# An antibody Fv against a HicB-like antitoxin

Our starting design is an antibody Fv set against a HicB-like antitoxin domain-containing protein from Bacillota. Its heavy chain (HC) lies across a target helix and neighbouring strands, while its light chain (LC) meets mostly loops.

Target: MKIGYYAIFDYNEYDEKEEAYGISISFPDIPECISCARSEEEGLLMAQEALKLNTLTMQVYELPKMTPLKDINLKDNEKAFFISYNTEDIDLSEFTFYDDEGNVIFLQRK

Starting design: VH: QVQLKESGPGILQPSQTLSLTCSFSGFPPFFPAMIISWIRQPSGKGLEWLAHILLAGFKYYNPSLKSRLKISKDTSNNQVFLKITSVDTADTATYYCVQSPFDYWGQGTSVTVSS VL: DIVLTQSPGSLAVSLGQRATISCRASESVTSSGTSYVHWYQQKPGQPPKLLIYRSSYRASGIPDRFSGSGSRTDFTLTINPVEADDVATYYCQQVKKKPLTFGAGTKLEIK

Structure prediction before any mutation:
């Protein structure tokens, strides 16, 4: 199954207070899904990982409707990218953790 | 096991800086996209979101308190920090760290600013 | 900031009856058909515990007597039937727009 949404890359100016320069990443259809990057190339990877993390436990009926690009209002410093992954390509070992006793800890909403 | 644990000074005086630590463990390897938030609750009152940090580094502050807040991280030690400068009695609360998107809460640490 | 107004501030309900708690947002918290409102239960001396996420989905381990509904600006948490273990304060939270904000809470008591 393919899961896909547009991400907004906000190309921020250097923030002297945070001593940071980078790209803020958000998903209009999944407000809790956010990320950041130092470059556009890194950003595409970080956006995909954030999307996976935030949709991993959703049932199909929980998935938000995708907003088409034409309905997304971009500011001058913003770009939109379509971010997607295939649920069949998920390596569950990346989401599995072990406690000190060797028991499997699964990632899920409590 | 997945755990978050807050630590702080317990008691401090007005004008001092409150320093809080969130120590966490048991989370899966996707830590760059994980978010640690600080939320506080005065005794018998409601909840106030203070700040959050992505473990990849990006930060956001509640605008009403932004001038007094600094959030930071030490990913090698699985810790997130919050500083609140120039405290007064209104900052007396239980402080929680919270992991998103999986909604794990620490037990909270009580902070009293006494005059 | 999105303001969440909860009502009532407190209520007393007999065991076995229905409790209904309202949360109204100052602007829509719905995007693409999904409502970004969560409900928490908090007992004294404990952190908040997630009950309902995205308006209507029960968190893991939450019994089906807890349900949520609503969209846009008007949201409801329903507890039916109320049990003694449900004595707590209940908070709604919106997560659509930063800063993240909570309702002031509704205290549930048993008559």
């Amino acid at each position: 199954m393919k899961i896909g949404y547009y991400a907004i890359f906000d190309y921020n100016e250097y923030d002297e207070k945070e001593e940071a320069y980078g790209i803020s990443i958000s998903f209009p259809d999944i407000p809790e899904c956010i990320s950041c990057a130092r470059s556009e190339e890194e950003g595409l990877l970080m956006a995909q990982e954030a999307l996976k993390l935030n949709t991993l436990t959703m049932q199909v009926y929980e998935l938000p409707k995708m907003t088409p690009l034409k309905d997304i209002n971009l500011k001058d410093n913003e770009k939109a990218f379509f971010i997607s992954y295939n649920t069949e390509d998920i390596d569950l070992s990346e989401f599995t953790f072990y406690d000190d006793e060797g028991n499997v800890i699964f990632l899920q909403r409590k | 096991q997945v755990q978050l644990k807050e630590s702080g000074p317990g008691i401090l005086q007005p004008s001092q800086t409150l320093s809080l630590t969130c120590s966490f463990s048991g989370f899966p390897p996707f830590f760059p996209a994980m978010i640690i938030s600080w939320i506080r609750q005065p005794s018998g009152k409601g909840l106030e979101w203070l700040a959050h940090i992505l473990l990849a580094g990006f930060k956001y502050y509640n605008p009403s308190l932004k001038s007094r807040l600094k959030i930071s991280k030490d990913t090698s030690n699985n810790q997130v920090f919050l500083k609140i400068t120039s405290v007064d009695t209104a900052d007396t609360a239980t402080y929680y760290c919270v992991q998103s998107p999986f909604d794990y809460w620490g037990q909270g640490t009580s902070v009293t600013v006494s005059s | 900031d999105i303001v969440l107004t909860q009502s009532p501030g407190s209520l007393a309900v007999s065991l076995g009856q229905r409790a209904t708690i309202s949360c109204r947002a100052s602007e829509s918290v719905t995007s693409s058909g999904t409502s970004y409102v969560h409900w928490y239960q908090q007992k004294p001396g404990q952190p908040p515990k997630l009950l309902i996420y995205r308006s209507s989905y029960r968190a893991s381990g939450i019994p089906d007597r807890f349900s949520g509904s609503g969209s846009r600006t008007d949201f409801t948490l329903t507890i039916n039937p109320v049990e003694a273990d449900d004595v707590a304060t209940y908070y709604c939270q919106q997560v659509k727009k930063k800063p993240l904000t909570f309702g002031a809470g509704t205290k549930l008591e048993i008559k």

Numbering runs sequentially along each chain, and residues without an HC or LC label belong to the target. Every structure and binding outcome we discuss is a computational prediction, with no measurement behind it. Each trial is compared with the parent sequence, the best design up to that point.

## CDR-L1 and the heavy-chain loops

We begin with HC L54K, HC Y104L and LC S32Y, together predicted to be very harmful. In the parent sequence, HC Leu54 in CDR-H2 rests on Ile34 and Ser35, and HC Tyr104 in CDR-H3 on Lys110. LC Ser32 in CDR-L1 hydrogen-bonds to Asp29, Thr67 and the Lys65 backbone. The variant has no reliable pose, so we cannot divide the blame.

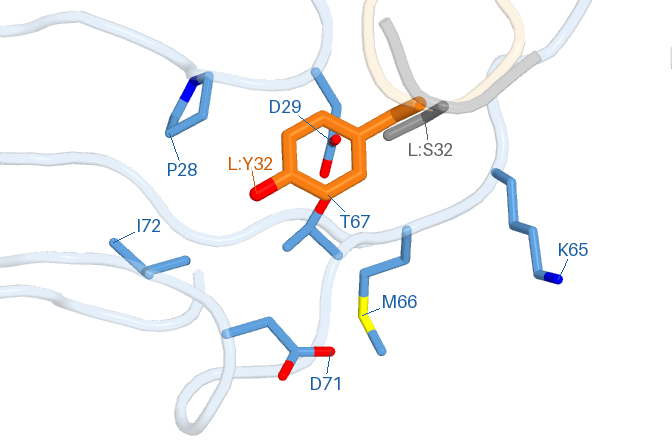
LC S32Y is overlaid on the earlier pose near Asp29, Lys65 and Thr67, with the old side chain gray, the new one orange and target residues blue. Only one of the repeated predictions is pictured each time, with dashes for its possible hydrogen bonds; the text follows the consensus of the predictions, so the two can differ.

On its own, LC S32F is predicted to be harmful. Again, the model cannot place the antibody with confidence. Phenylalanine lacks serine's hydroxyl, and its ring may be too bulky for such a close approach to the target backbone.

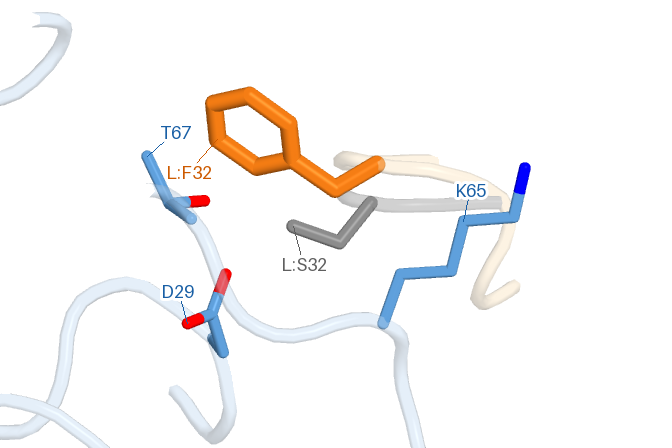
LC S32F is shown with Asp29, Lys65 and Thr67.

The next trial combines HC F30N, HC F102L and LC Y36S, and is predicted to be harmless, though without benefit. HC Asn30 in CDR-H1 loses the contact with Glu94, and HC Leu102 in CDR-H3 keeps Leu107 but loses Leu53. LC Ser36 in CDR-L1 gives up a hydrogen bond to the Asp29 backbone. New packing elsewhere may compensate. We keep the parent sequence.

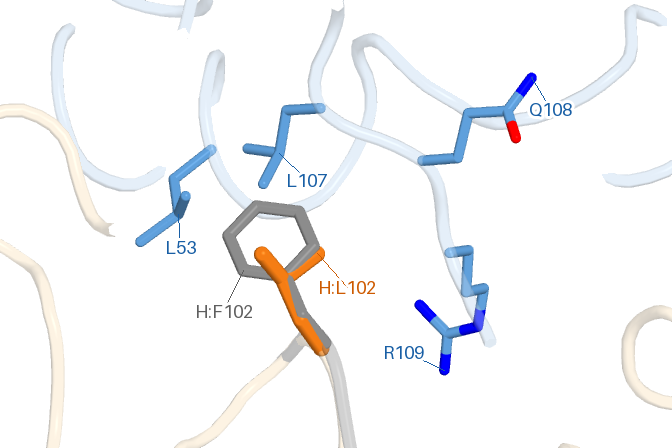
HC F102L appears beside Leu53 and Leu107.

LC S31A, in CDR-L1, is predicted to be helpful, and we carry it forward. The serine only grazes Pro28, while the alanine grazes Pro31 too. Elsewhere, HC Tyr60 gains packing on Ile34, and LC Ser32 on Asp29. A methyl group may suit these prolines better than a hydroxyl, although such faint contacts explain little.

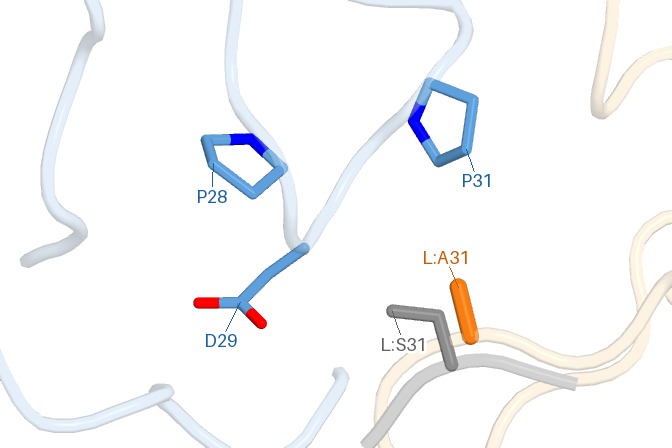
LC S31A is drawn with Pro28, Asp29 and Pro31.

## CDR-H1, CDR-H2 and their light-chain neighbours

Now take HC P28S with HC F58A, a pair predicted to be very helpful. In CDR-H1, HC Pro28 packs on Phe97, which the serine only brushes. In CDR-H2, HC Phe58 lies on Ser24 and Cys36, and the alanine on Tyr21 and Cys36. HC Ala33 gains a backbone hydrogen bond to Glu49. Removing a rigid proline and a large ring may let the loops settle, but neither swap is isolated. Both join the parent sequence.

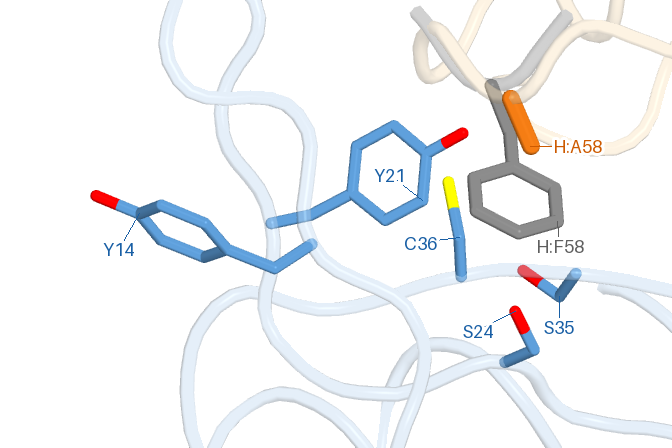
HC F58A is shown among Tyr21, Ser24 and Cys36.

For HC G57K with LC V95H, the prediction is very harmful. HC Gly57 in CDR-H2 lightly touches Tyr21 and Cys36, and LC Val95 in CDR-L3 sits against Glu32. No dependable pose emerges once both are enlarged. Crowding or the loss of glycine's backbone freedom could be responsible.

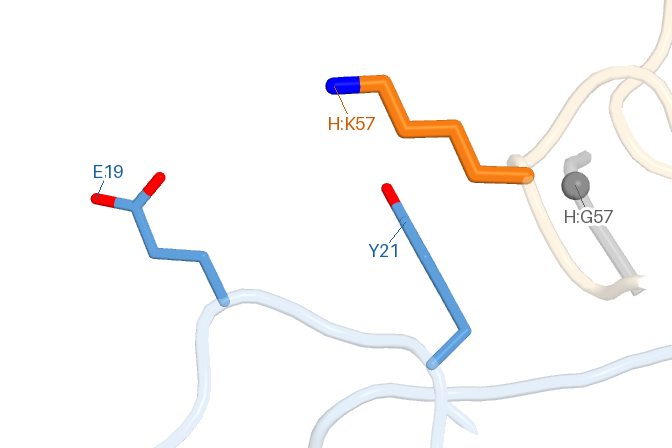
HC G57K appears with Glu19 and Tyr21.

Together, HC P32L, LC S32G and LC K96Y are predicted to be helpful, and all enter the parent sequence. HC Leu32 in CDR-H1 keeps the proline's contact with Met46 but not Glu49. LC Gly32 sheds serine's side-chain bonds yet retains the backbone hydrogen bond with Lys65, suggesting the hydroxyl is dispensable. LC Tyr96 in CDR-L3 packs on Pro31, as the lysine does. The pose shifts, bringing HC Pro29 onto Glu94 and Phe95 and HC Gln3 onto Tyr98, so the credit belongs to the group.

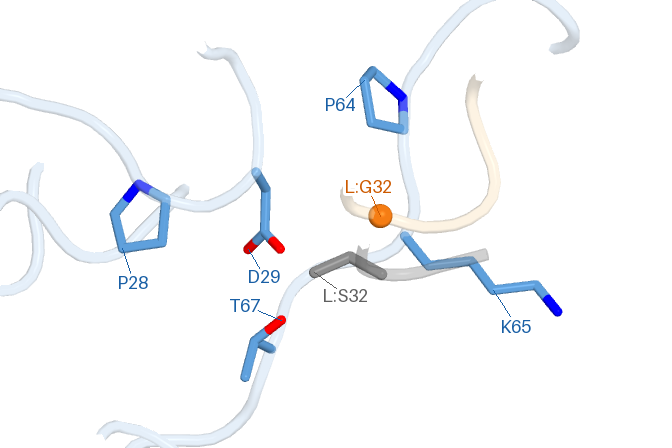
LC S32G is drawn with Asp29, Lys65 and Thr67.

## CDR-H3 and the light-chain loops

What about HC F102V, LC V37L and LC Y96K? This combination is predicted to be harmful. HC Phe102 by now spans Leu53, Leu56 and Phe97, and the shorter valine reaches only Phe97. The restored LC Lys96 scarcely meets Pro31, while LC position 37 in CDR-L1 has no lasting contact either way. Lost hydrophobic packing is a plausible cause.

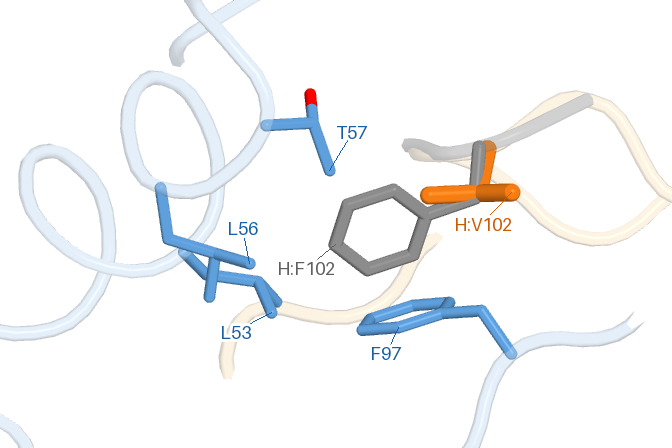
HC F102V is shown with Leu53, Leu56 and Phe97.

With LC S55G as their partner instead, HC F102V and LC Y96K are predicted to be very harmful. HC Val102 now hardly reaches even Phe97, LC Lys96 again only skims Pro31, and HC Tyr104 loses its hold on Tyr98. LC position 55 in CDR-L2 has no steady contact before or after, so any effect of the glycine is presumably indirect.

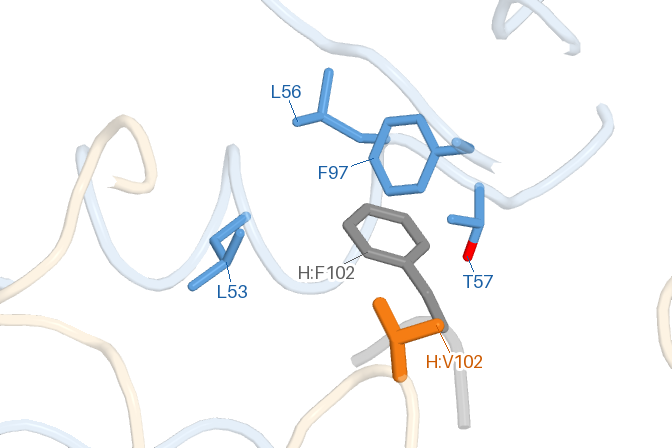
HC F102V from this trial appears beside Leu53, Leu56 and Phe97.

In CDR-L1, we pair LC G32F with LC T34R, and the change is predicted to be very harmful. The phenylalanine packs on Pro28, Asp29 and Thr67. The arginine keeps threonine's contact with Pro64 and bonds to the Tyr61 and Leu63 backbones. But the backbone bond with Lys65 disappears, as does the packing of LC Ala31 on Asp29 and Pro31. The added contacts seem to cost the loop its close fit.

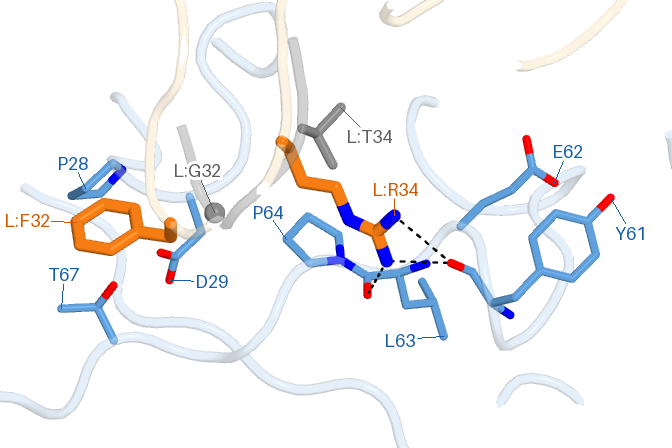
LC G32F and LC T34R are drawn with Asp29, Tyr61, Leu63, Pro64 and Thr67.

## Around the target helix and Glu62

HC S28T plus HC F30Y, both in CDR-H1, is predicted to be harmless, with no real gain. The threonine reaches Phe95, where the serine has no steady partner. HC Phe30 now nestles among Glu49, Lys52, Leu53, Ile90 and Phe95, and tyrosine keeps the same neighbours, so the ring probably does the work. The parent sequence stays.

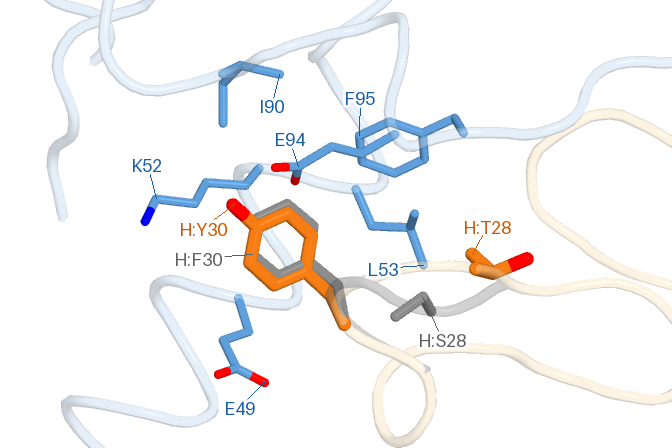
HC S28T and HC F30Y are shown with Glu49, Lys52, Leu53, Ile90 and Phe95.

The single swap LC R54Y, in CDR-L2, is predicted to be very harmful. The arginine lies along Met58 and forms a salt bridge with Glu62, whereas the tyrosine variant cannot be placed reliably. A neutral ring cannot supply that charge pairing, which likely anchors the loop.

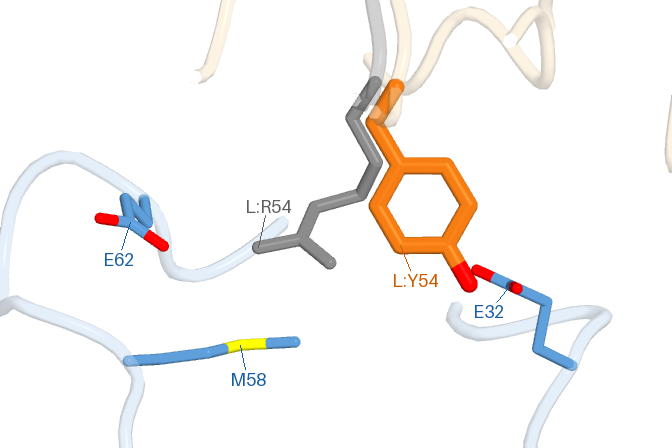
LC R54Y is overlaid on the earlier pose near Glu32, Met58 and Glu62.

Next come HC A33Y and HC A56L, jointly predicted to be very harmful. HC Ala33 in CDR-H1 fits against Ala50 and Leu53, but the tyrosine lies on Met46 and Glu49 instead. In CDR-H2, HC Leu56 turns alanine's faint contacts into packing on Cys36 and Met46 and a backbone bond to Tyr21. The pose shifts and CDR-H1 loses contacts with Phe95 and Lys52, suggesting too much bulk against the helix.

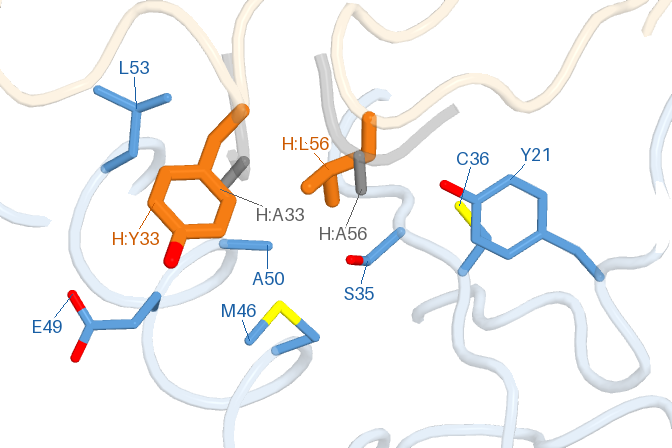
HC A33Y and HC A56L appear with Tyr21, Cys36, Met46, Glu49, Ala50 and Leu53.

Within CDR-H3, HC P101I with HC Y104R is predicted to be harmful. The isoleucine keeps proline's contact with Leu53 but loses Asn54. The arginine still bonds to the Tyr98 backbone, yet lacks tyrosine's packing on that residue. Either loss could matter, as could proline's shaping of the loop.

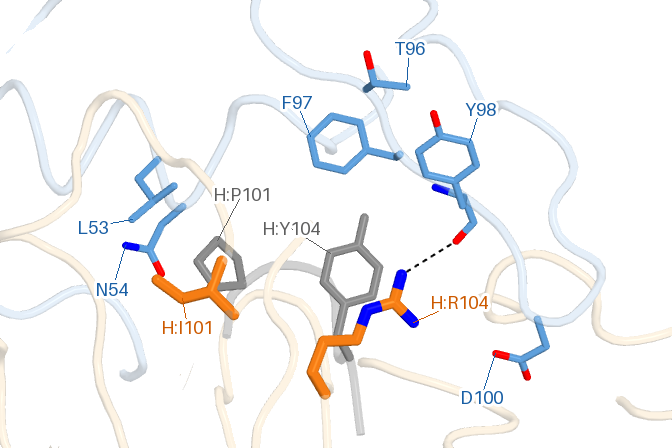
HC P101I and HC Y104R are drawn with Leu53, Asn54 and Tyr98.

When HC A56R accompanies LC G32Y, the result is predicted to be harmful. The arginine packs on Tyr21, Cys36 and Met46 and gains a salt bridge with Glu49. The tyrosine lies along Lys65, Met66 and Thr67, without glycine's backbone bond. Meanwhile, HC Leu32 and HC Ala33 lose their packing on the helix, so the larger side chains may prop the interface open.

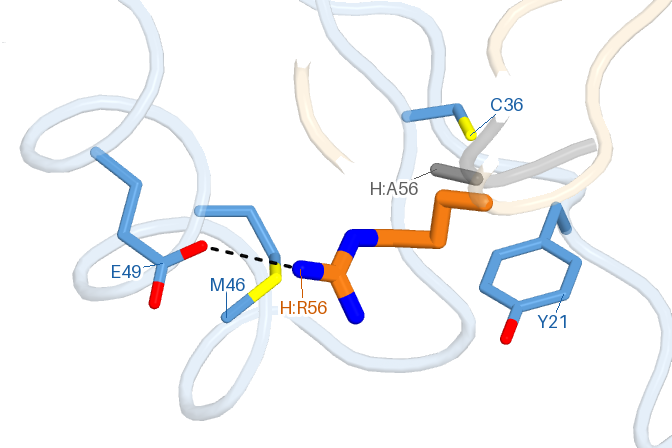
HC A56R is shown with Tyr21, Cys36, Met46 and Glu49.

## The interface as a whole

The best design carries HC P28S, P32L and F58A with LC S31A, S32G and K96Y. It is predicted to be a large improvement on the start, with a confidently modelled interface.

Final design: VH: QVQLKESGPGILQPSQTLSLTCSFSGFSPFFLAMIISWIRQPSGKGLEWLAHILLAGAKYYNPSLKSRLKISKDTSNNQVFLKITSVDTADTATYYCVQSPFDYWGQGTSVTVSS VL: DIVLTQSPGSLAVSLGQRATISCRASESVTAGGTSYVHWYQQKPGQPPKLLIYRSSYRASGIPDRFSGSGSRTDFTLTINPVEADDVATYYCQQVYKKPLTFGAGTKLEIK

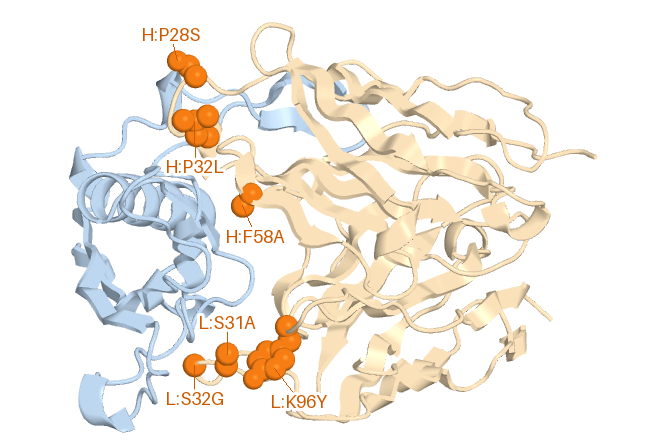
The final complex has the target in pale blue, the binder in pale orange and side chains that differ from the start as orange spheres.

So what does this target want? On the heavy chain, the predictions favor hydrophobic packing around Leu53: an aromatic ring at HC position 30, with HC Ala33, HC Pro101 and HC Phe102. HC Leu54 covers Ile34 through Cys36, and HC Tyr104 holds Tyr98. Small residues are favored at HC positions 56 to 58, though that evidence comes from combined swaps.

On the light chain, they favor the positive charge of LC Arg54 facing Glu62, alongside LC Tyr53 and LC Tyr57. LC Ala31 and LC Tyr96 meet Pro31, and a small residue at LC position 32 keeps the backbone bond with Lys65.

They disfavor aromatic rings at LC position 32 and the loss of LC Arg54, and, less certainly, valine at HC position 102 or added bulk against the helix. In these models, a new contact is seldom worth disturbing a close fit.